# Side-chain replacements in a minibinder against adenylate kinase

The surface this binder covers on adenylate kinase from Carnobacteriaceae is made of several helices and their adjoining loops. It mixes charged side chains, many of them arginines, with nonpolar patches and exposed backbone. The binder is a 63-residue miniprotein with helices and a pair of strands.

Target sequence: MIIILVGAPGSGKGTVAERIQNKYEFPIVSSGEILRNEMKQETAIGKQVLSYVSSGKLVPDRIITALIKQKISKHQHKCSVVLDGYPRNLNQSLALEDITQTKQRVFYLDVPKDILKERLINRGRTDDTEKVIEQRFEVFLNETRPILDYYKRRDTLVRISGTSSDEIFRKIDALLSK

Starting binder: MTKKELLKLARKLAAKQGIYQTIEPFDDGKGNFYLFIEDITSLSPEQQKFFEKLQKKVEKLAQ

Predicted structure:
């Protein structure tokens, strides 16, 4: 099974992913970590990634999707895989359907906005920081809404409401252990 | 300017241009310091030009 975690900044998505990995030994496939490792190891793809990054350009979807496919293919027939940071847009969600036939489960971490803001503000102490936090949340929702609609229509989306990573993990754990 | 201070400044300047996506550092261990938008987002042509200039500025200040 492919497990996809979706959550706003401050939702505790990384903590939840780590809890899943610790209990089930499911590998976490992180798009950012993969890209950094390829650049650090100076692989052929890593050199391409670095040419974009060093120029201040976005890494093309085709490169990220190819790396995700490689990592999924390595593990998906042995155990479930947790995707973190991919897909992030509808085109990537459609690309994921093309690269694997494995059943998908999408967990949307639905943490109240006030709690998200409080967590992010506690790392900063200025009014400008709160404004920026609001804008980051709006950008996240606008980018994420098409993905959530897509997975809802496919009956693969599960909305997990909660205020702590422990509460959210317990709800996900109950679903995964069935 | 430290790399940590440069990153904080770069994120602040990017936000003023409407670039709210996650910006992370990449340090290649060879003395180079890069700004990295890890995941897929779209940038307007103006935002893309701004981020390219920001990357060059950060590299220069990190030396």
């Amino acid at each position: 099974m492919i497990i996809i975690l979706v959550g706003a900044p401050g939702s505790g998505k990384g903590t939840v992913a780590e809890r899943i990995q610790n209990k089930y030994e499911f590998p976490i496939v992180s798009s950012g970590e993969i890209l950094r490792n390829e650049m650090k190891q100076e692989t052929a793809i890593g050199k391409q990634v670095l040419s974009y990054v060093s120029s201040g350009k976005l890494v093309p979807d085709r490169i990220i999707t190819a790396l995700i496919k490689q990592k999924i293919s390595k593990h998906q027939h042995k155990c479930s895989v947790v995707l973190d940071g991919y897909p992030r847009n509808l085109n990537q969600s459609l690309a994921l359907e093309d690269i694997t036939q494995t059943k998908q489960r999408v967990f949307y971490l639905d943490v109240p906005k006030d709690i998200l803001k409080e967590r992010l503000i506690n790392r900063g102490r200025t009014d400008d920081t709160e404004k920026v936090i609001e804008q980051r949340f709006e950008v996240f929702l606008n980018e994420t809404r098409p993905i959530l609609d897509y997975y809802k229509r496919r009956d693969t989306l599960v909305r997990i409401s909660g205020t702590s990573s422990d509460e959210i993990f317990r709800k996900i754990d109950a679903l995964l252990s069935k | 300017m430290t790399k940590k201070e440069l990153l904080k400044l770069a994120r602040k300047l990017a936000a003023k241009q409407g670039i709210y996506q996650t910006i992370e550092p990449f340090d290649d261990g060879k003395g180079n310091f890069y700004l990295f938008i890890e995941d897929i987002t779209s940038l307007s042509p103006e935002q893309q030009k701004f981020f390219e200039k920001l990357q060059k500025k950060v590299e220069k200040l990190a030396q």

All structures here are predicted, and each change in binding is a computed estimate for that variant, not a measurement. Every variant is built on and compared with the parent sequence, meaning the best design up to that point.

## E38→V and Q55→L

Binder E38, in a loop, lies against target G32 and forms a salt bridge with target R36. Binder Q55, in the second helix, rests on target G56. With both made nonpolar, computed binding stays about level, and the parent sequence is kept.

V38 sits against target S31 and G32, while L55 only grazes target V53 and G56. The original salt bridge is gone, but binder E24 now pairs with target R36, which may compensate.

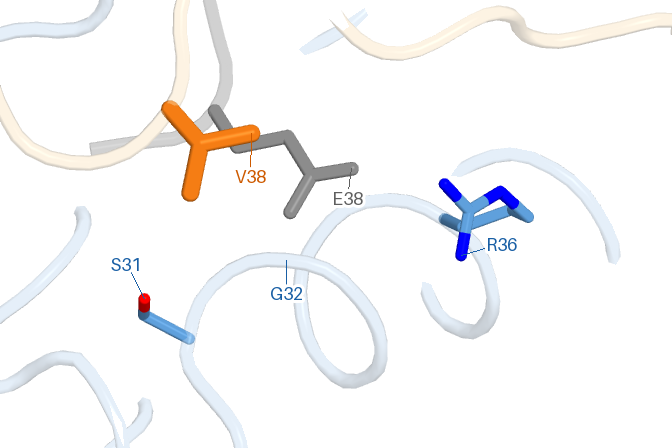
E38→V beside target S31, G32 and R36, with the old side chain in gray, the new one in orange and target residues in blue. Only one of the repeated predictions is pictured each time, with dashes for its possible hydrogen bonds; the text goes by what most predictions agree on, which may be fewer bonds.

## E38→S and L43→V

This variant also removes the E38 salt bridge, and it shortens binder L43, a loop residue lying on target L58. Computed binding hardly moves, so neither replacement is carried forward.

S38 makes little contact, V43 still reaches target L58, and binder E24 again takes over at target R36. The acid at position 38 seems dispensable, perhaps because another is close enough to stand in.

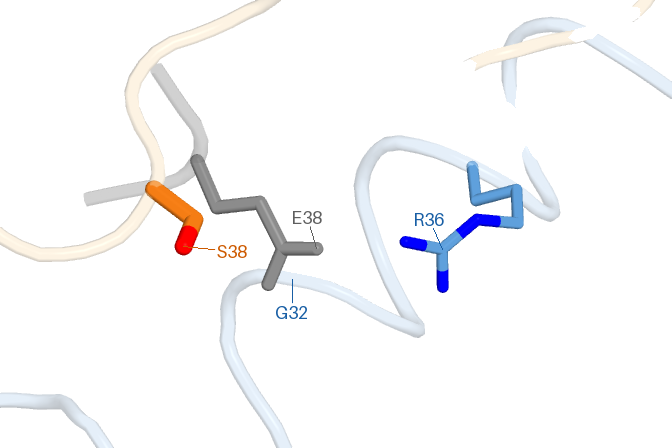
E38→S with target G32 and R36.

## Y20→S

Binder Y20 extends from a loop to lie across Q135, R136 and V139 on a target helix. Serine in its place sends computed binding sharply down, and the tyrosine stays.

The variant has no reliably predicted binding position, so its contacts cannot be read. An aromatic ring can cover both a valine and the aliphatic stem of an arginine. Serine offers a hydroxyl but almost none of that surface, which probably explains the loss.

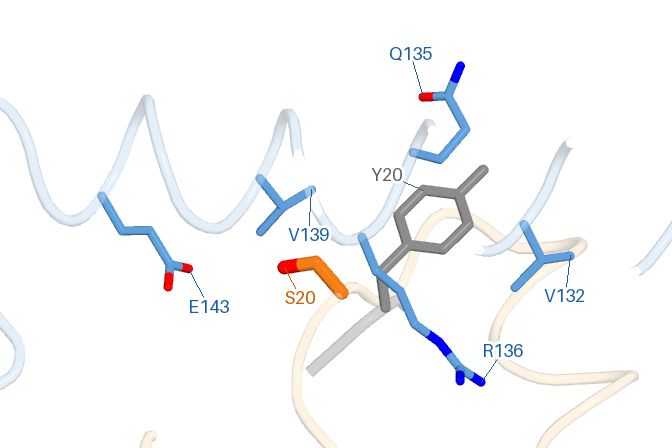
Y20→S, overlaid on the parent's pose, near target Q135, R136 and V139.

## A15→Y

Binder A15, in the first helix, only brushes target V132. Installing tyrosine leaves computed binding essentially unchanged, and the parent sequence stands.

Y15 lies against target D127 and V132 and hydrogen bonds to target D128, while binder K8 meets target T126. There is evidently room for a large side chain, but these added contacts bring no predicted benefit.

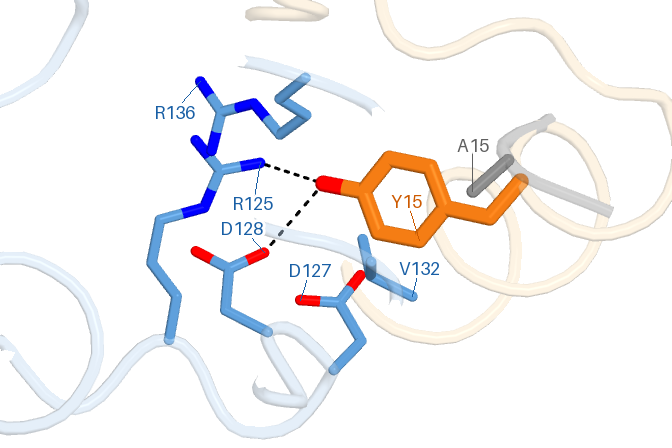
A15→Y with target D127, D128 and V132.

## F26→M and D39→L

Binder F26, on the first strand, covers target R36, M39 and L50. Binder D39, in a loop, touches target R88 and forms a salt bridge with it. The double replacement gives about the same computed binding and is set aside.

M26 keeps target R36 and M39, exchanging target L50 for L35. L39 still leans on target R88 without the charge pair. A flexible nonpolar chain appears able to do the ring's job, and the salt bridge looks optional, though offsetting effects are possible.

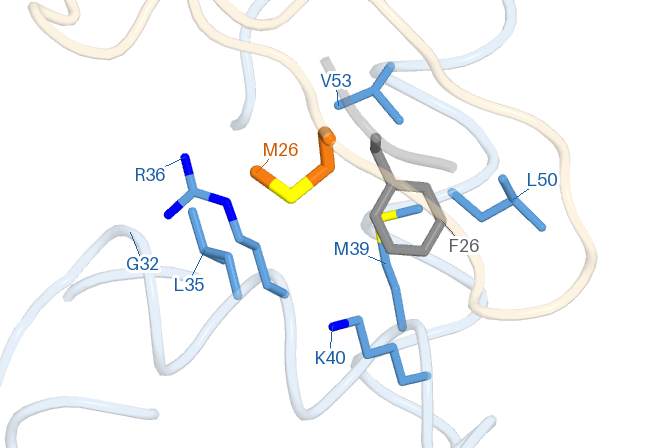
F26→M among target L35, R36, M39 and L50.

## A15→E and F36→V

Here an acid replaces binder A15, at the edge of target V132. Valine replaces binder F36, which reaches from the second strand to target L35, R36 and V53. Computed binding goes down, and the pair is dropped.

Of those partners, V36 retains only target V53. E15 touches target V132 and forms a salt bridge with R136, but also sits near the like charge of target D128. Lost nonpolar contact, repulsion or both could be responsible.

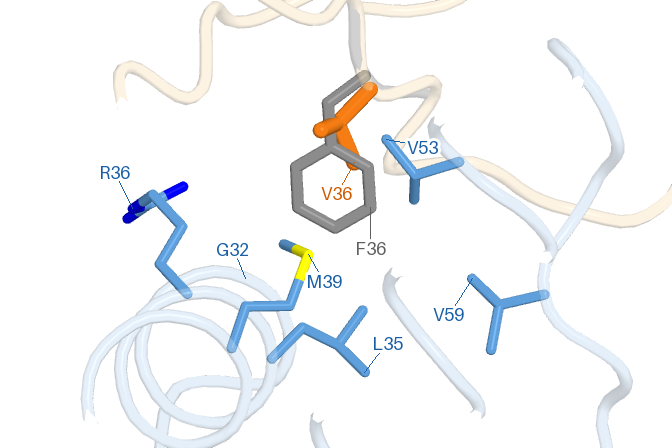
F36→V facing target L35, R36 and V53.

## S42→A and Q48→I

Binder S42 is a loop residue in light contact with target L58. Binder Q48, in the second helix, hydrogen bonds to the backbone of target G56. Together, the replacements bring computed binding far down, and the parent sequence is retained.

No dependable complex is predicted. Isoleucine cannot make the side-chain hydrogen bond that glutamine did, which is a plausible cause, but a contribution from losing the serine cannot be excluded.

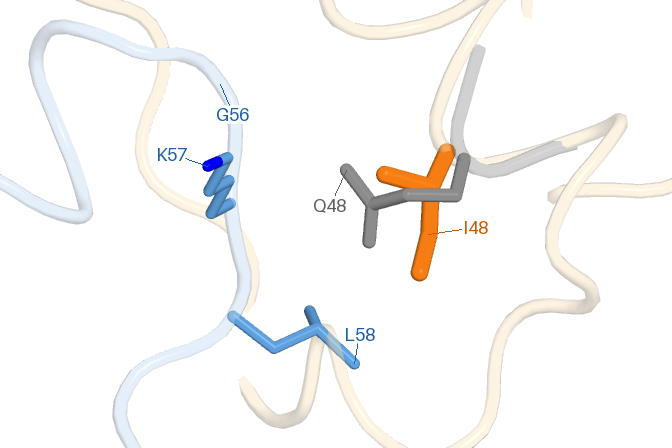
Q48→I, overlaid on the parent's pose, beside target G56, K57 and L58.

## L35→P

Binder L35 lies in the second strand and scarcely contacts target V53. With proline there, computed binding falls steeply, so leucine remains.

The prediction no longer places the binder with any certainty. So faint a contact is unlikely to account for that. Proline lacks a backbone NH and fits poorly within strands, so it probably disturbs the structure that presents binder Y34 and F36 to the target.

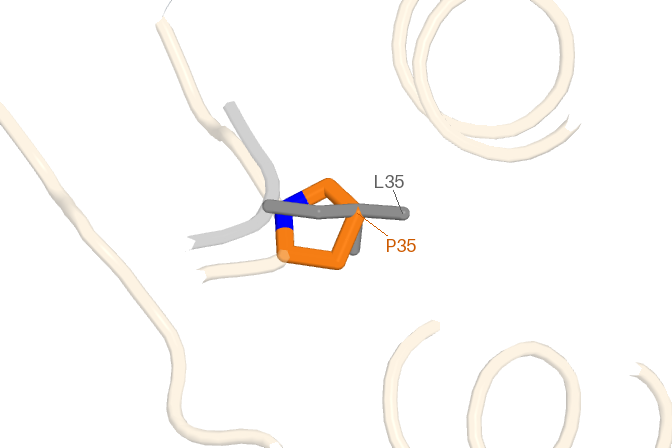
L35→P in the binder, with no target residue near enough to be drawn.

## A15→I and F36→M

Binder A15, just grazing target V132, becomes isoleucine, and binder F36, against target L35, R36 and V53, becomes methionine. Computed binding goes up, making this the new parent sequence.

I15 settles onto target V132. M36 keeps the ring's partners and adds target M39. Isoleucine suits a valine neighbor without bringing a charge near target D128, and methionine's long, flexible chain may follow the nonpolar patch better than a ring or a short valine. Either replacement could be behind the gain.

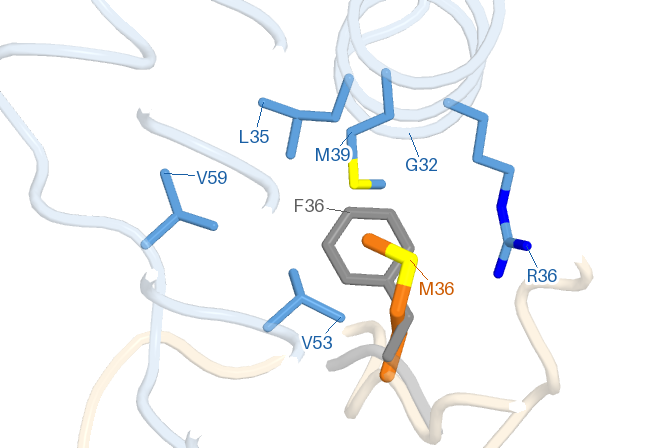
F36→M among target L35, R36, M39 and V53.

## I23→K and E24→R

Both positions are on the binder's first strand. I23 has no consistent target contact, and E24 sits loosely beside target R36 and R125. Making both basic lowers computed binding by a wide margin, and the variant is discarded.

K23 grazes target R36, R24 makes a backbone hydrogen bond to it, and binder M36 loses target L35. The likely problem is added positive charge facing arginines, although removing I23 could also unsettle the binder's fold.

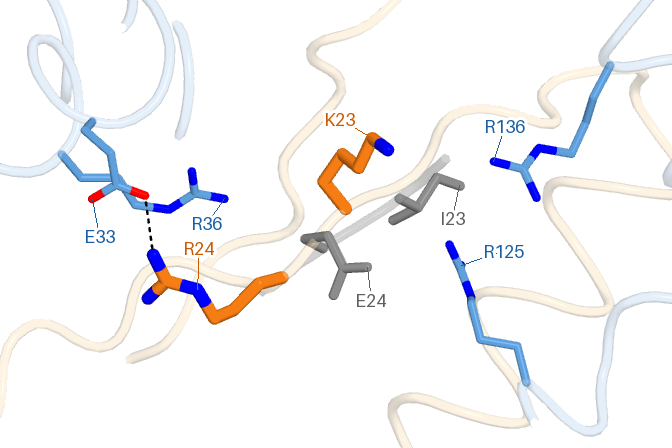
I23→K and E24→R near target R36, R125 and R136.

## I15→V

Binder I15 rests on target V132, and valine shortens it by one carbon. The effect on computed binding is negligible, so the parent sequence keeps isoleucine.

V15 holds the same contact, and binder E38 gains a backbone hydrogen bond to target R88. Either branched side chain seems adequate here.

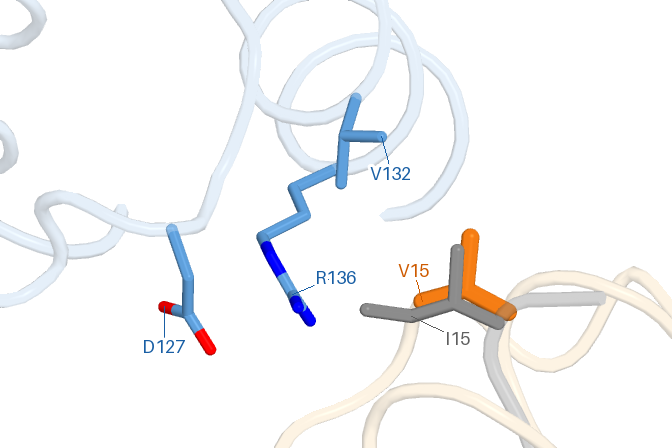
I15→V with target D127, V132 and R136.

## F51→D

Binder F51, in the second helix, lies against target G56. Computed binding drops heavily with aspartate, which is not adopted.

No trustworthy bound arrangement emerges. Glycine leaves its backbone open for a flat ring to cover, whereas a short, charged aspartate covers little and is costly to shield from water. The ring may also support the binder's own core.

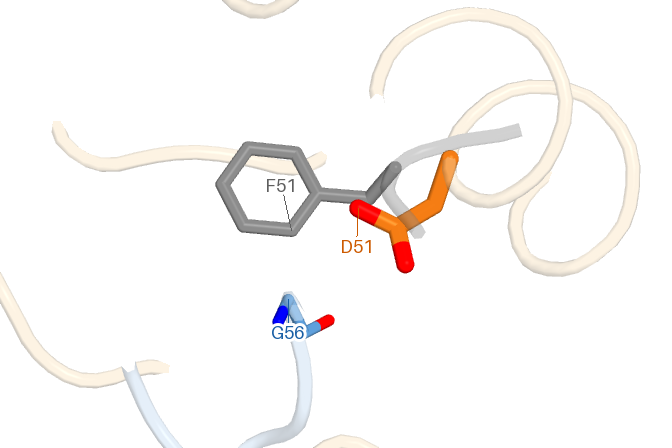
F51→D, overlaid on the parent's pose, next to target G56.

## F51→K and Q55→E

Binder F51 and Q55 are one helical turn apart, and both touch target G56. Giving them opposite charges takes computed binding a long way down, and the parent sequence is unchanged.

Again the binder's placement is too uncertain to interpret. Both variants with a charge at position 51 fare badly, which suggests a need for nonpolar bulk. The separate effect of E55 is unknown.

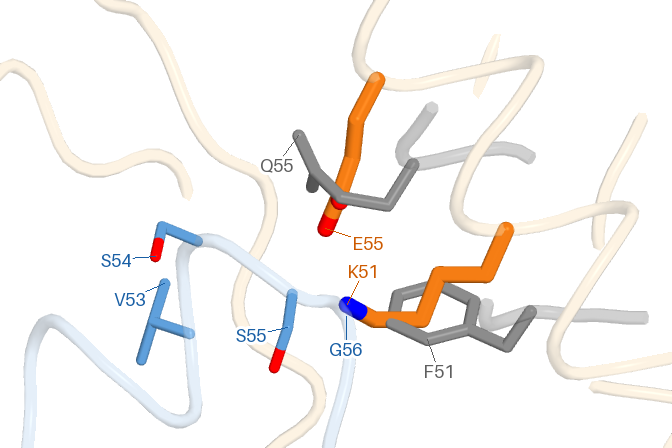
F51→K and Q55→E alongside target V53, S54, S55 and G56.

## D39→N

Asparagine keeps the shape of binder D39 but removes the charge that pairs with target R88. Computed binding holds roughly steady, and D39 is kept.

N39 hydrogen bonds to the same arginine. Together with the earlier leucine variant, this suggests that the position does not need a negative charge.

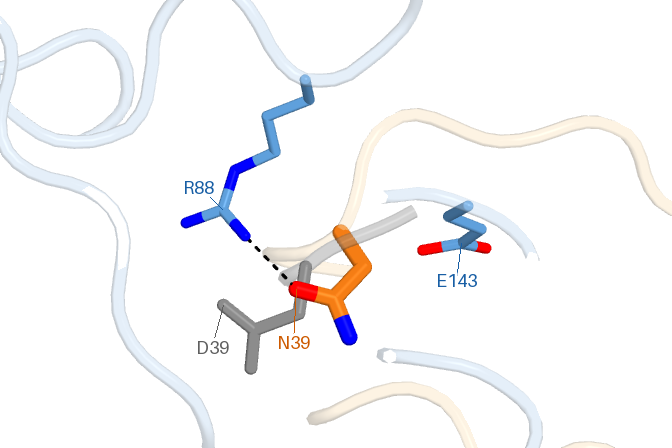
D39→N with target R88 and E143.

## Q21→R

In the current parent sequence, the binder's loop residue Q21 leans on target V139. Arginine produces no clear change in computed binding and is not carried forward.

R21 keeps that contact, forms a salt bridge with target E143 and makes a backbone hydrogen bond to target R136. Meanwhile, binder Y20 loses target R136 and binder D39 loses its salt bridge with target R88. The gains and losses may cancel.

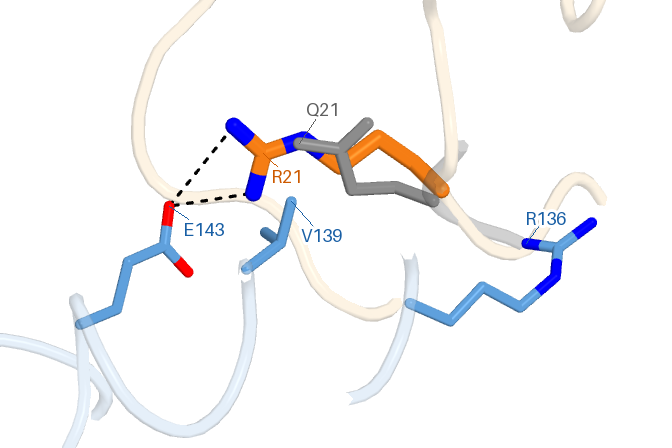
Q21→R near target R136, V139 and E143.

## E59→Q

Binder E59, toward the end of the second helix, makes only glancing contact with target S54. Switching to the amide raises computed binding, and Q59 joins the parent sequence.

Q59 hydrogen bonds to the backbone of target S54, and binder Q55 now does likewise with target V53. Unlike a carboxylate, an amide can donate to a backbone carbonyl, which probably suits this stretch. The gain comes despite binder M36 losing target L35 and binder I37 losing target L58.

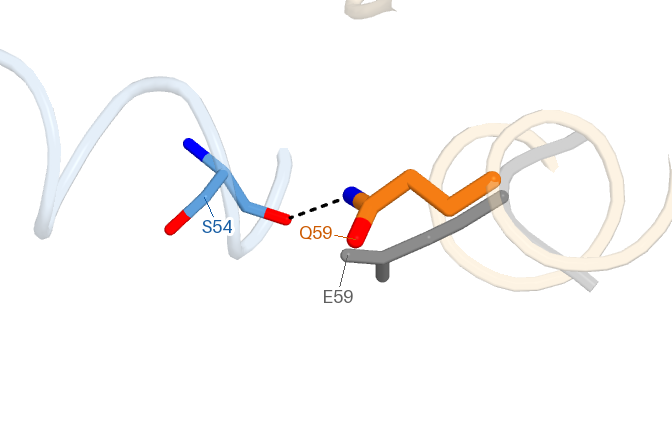
E59→Q beside target S54.

## S42→H

Binder S42, at the fringe of target L58, is replaced with the larger histidine. Computed binding goes up, and the replacement is kept.

H42 also has only slight contact with target L58, so the contacts do not explain the improvement.

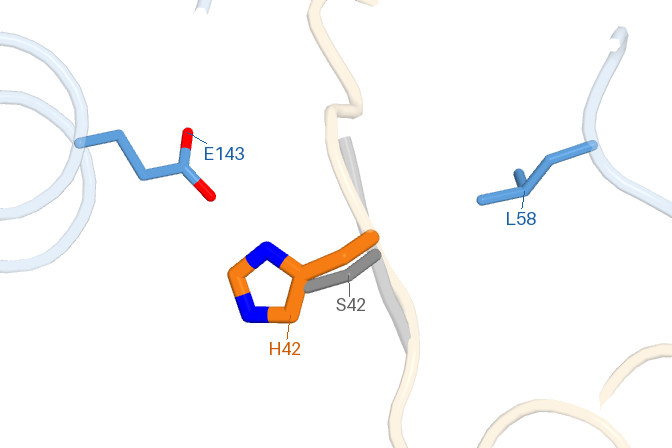
S42→H with target L58 and E143.

## The resulting design and what this target asks for

The best design carries A15→I, F36→M, S42→H and E59→Q. Its computed binding is far above that of the starting binder, and its interface is predicted with confidence.

Final binder: MTKKELLKLARKLAIKQGIYQTIEPFDDGKGNFYLMIEDITHLSPEQQKFFEKLQKKVQKLAQ

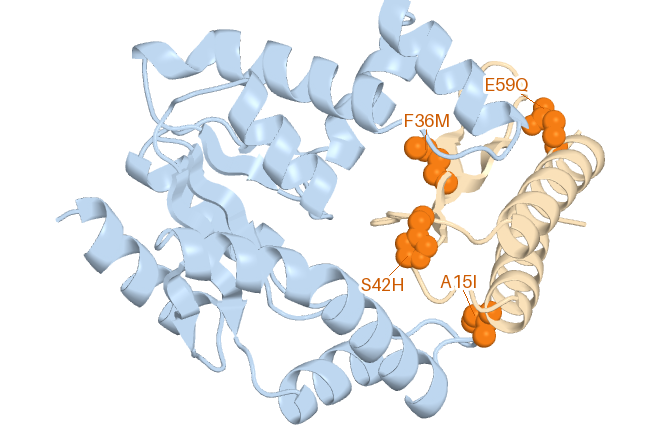
The whole final complex, with the target in pale blue, the binder in pale orange and side chains that differ from the start as orange spheres.

The predictions favor large, uncharged side chains at the main contact points. Binder Y20 covers target Q135 and R136, and binder F51 covers target G56. The target patch around R36, M39 and V53 suits long or aromatic nonpolar residues, here binder F26 and M36. At binder position 15, either isoleucine or valine serves against target V132.

Along the target backbone from V53 to G56, the predictions favor amides: binder Q48, Q55 and Q59 all form hydrogen bonds there. The evidence is most direct for Q59, while position 55 also tolerates leucine in a paired replacement. Histidine is preferred over serine at binder position 42, for reasons that remain unclear.

Individual salt bridges appear to matter less, since those from binder positions 38 and 39 can be removed, and one from position 21 added, with little computed effect. The predictions argue against a small residue at binder position 20, a charge at 51, proline in the second strand, and basic residues together at 23 and 24, where the binder faces the target's arginines.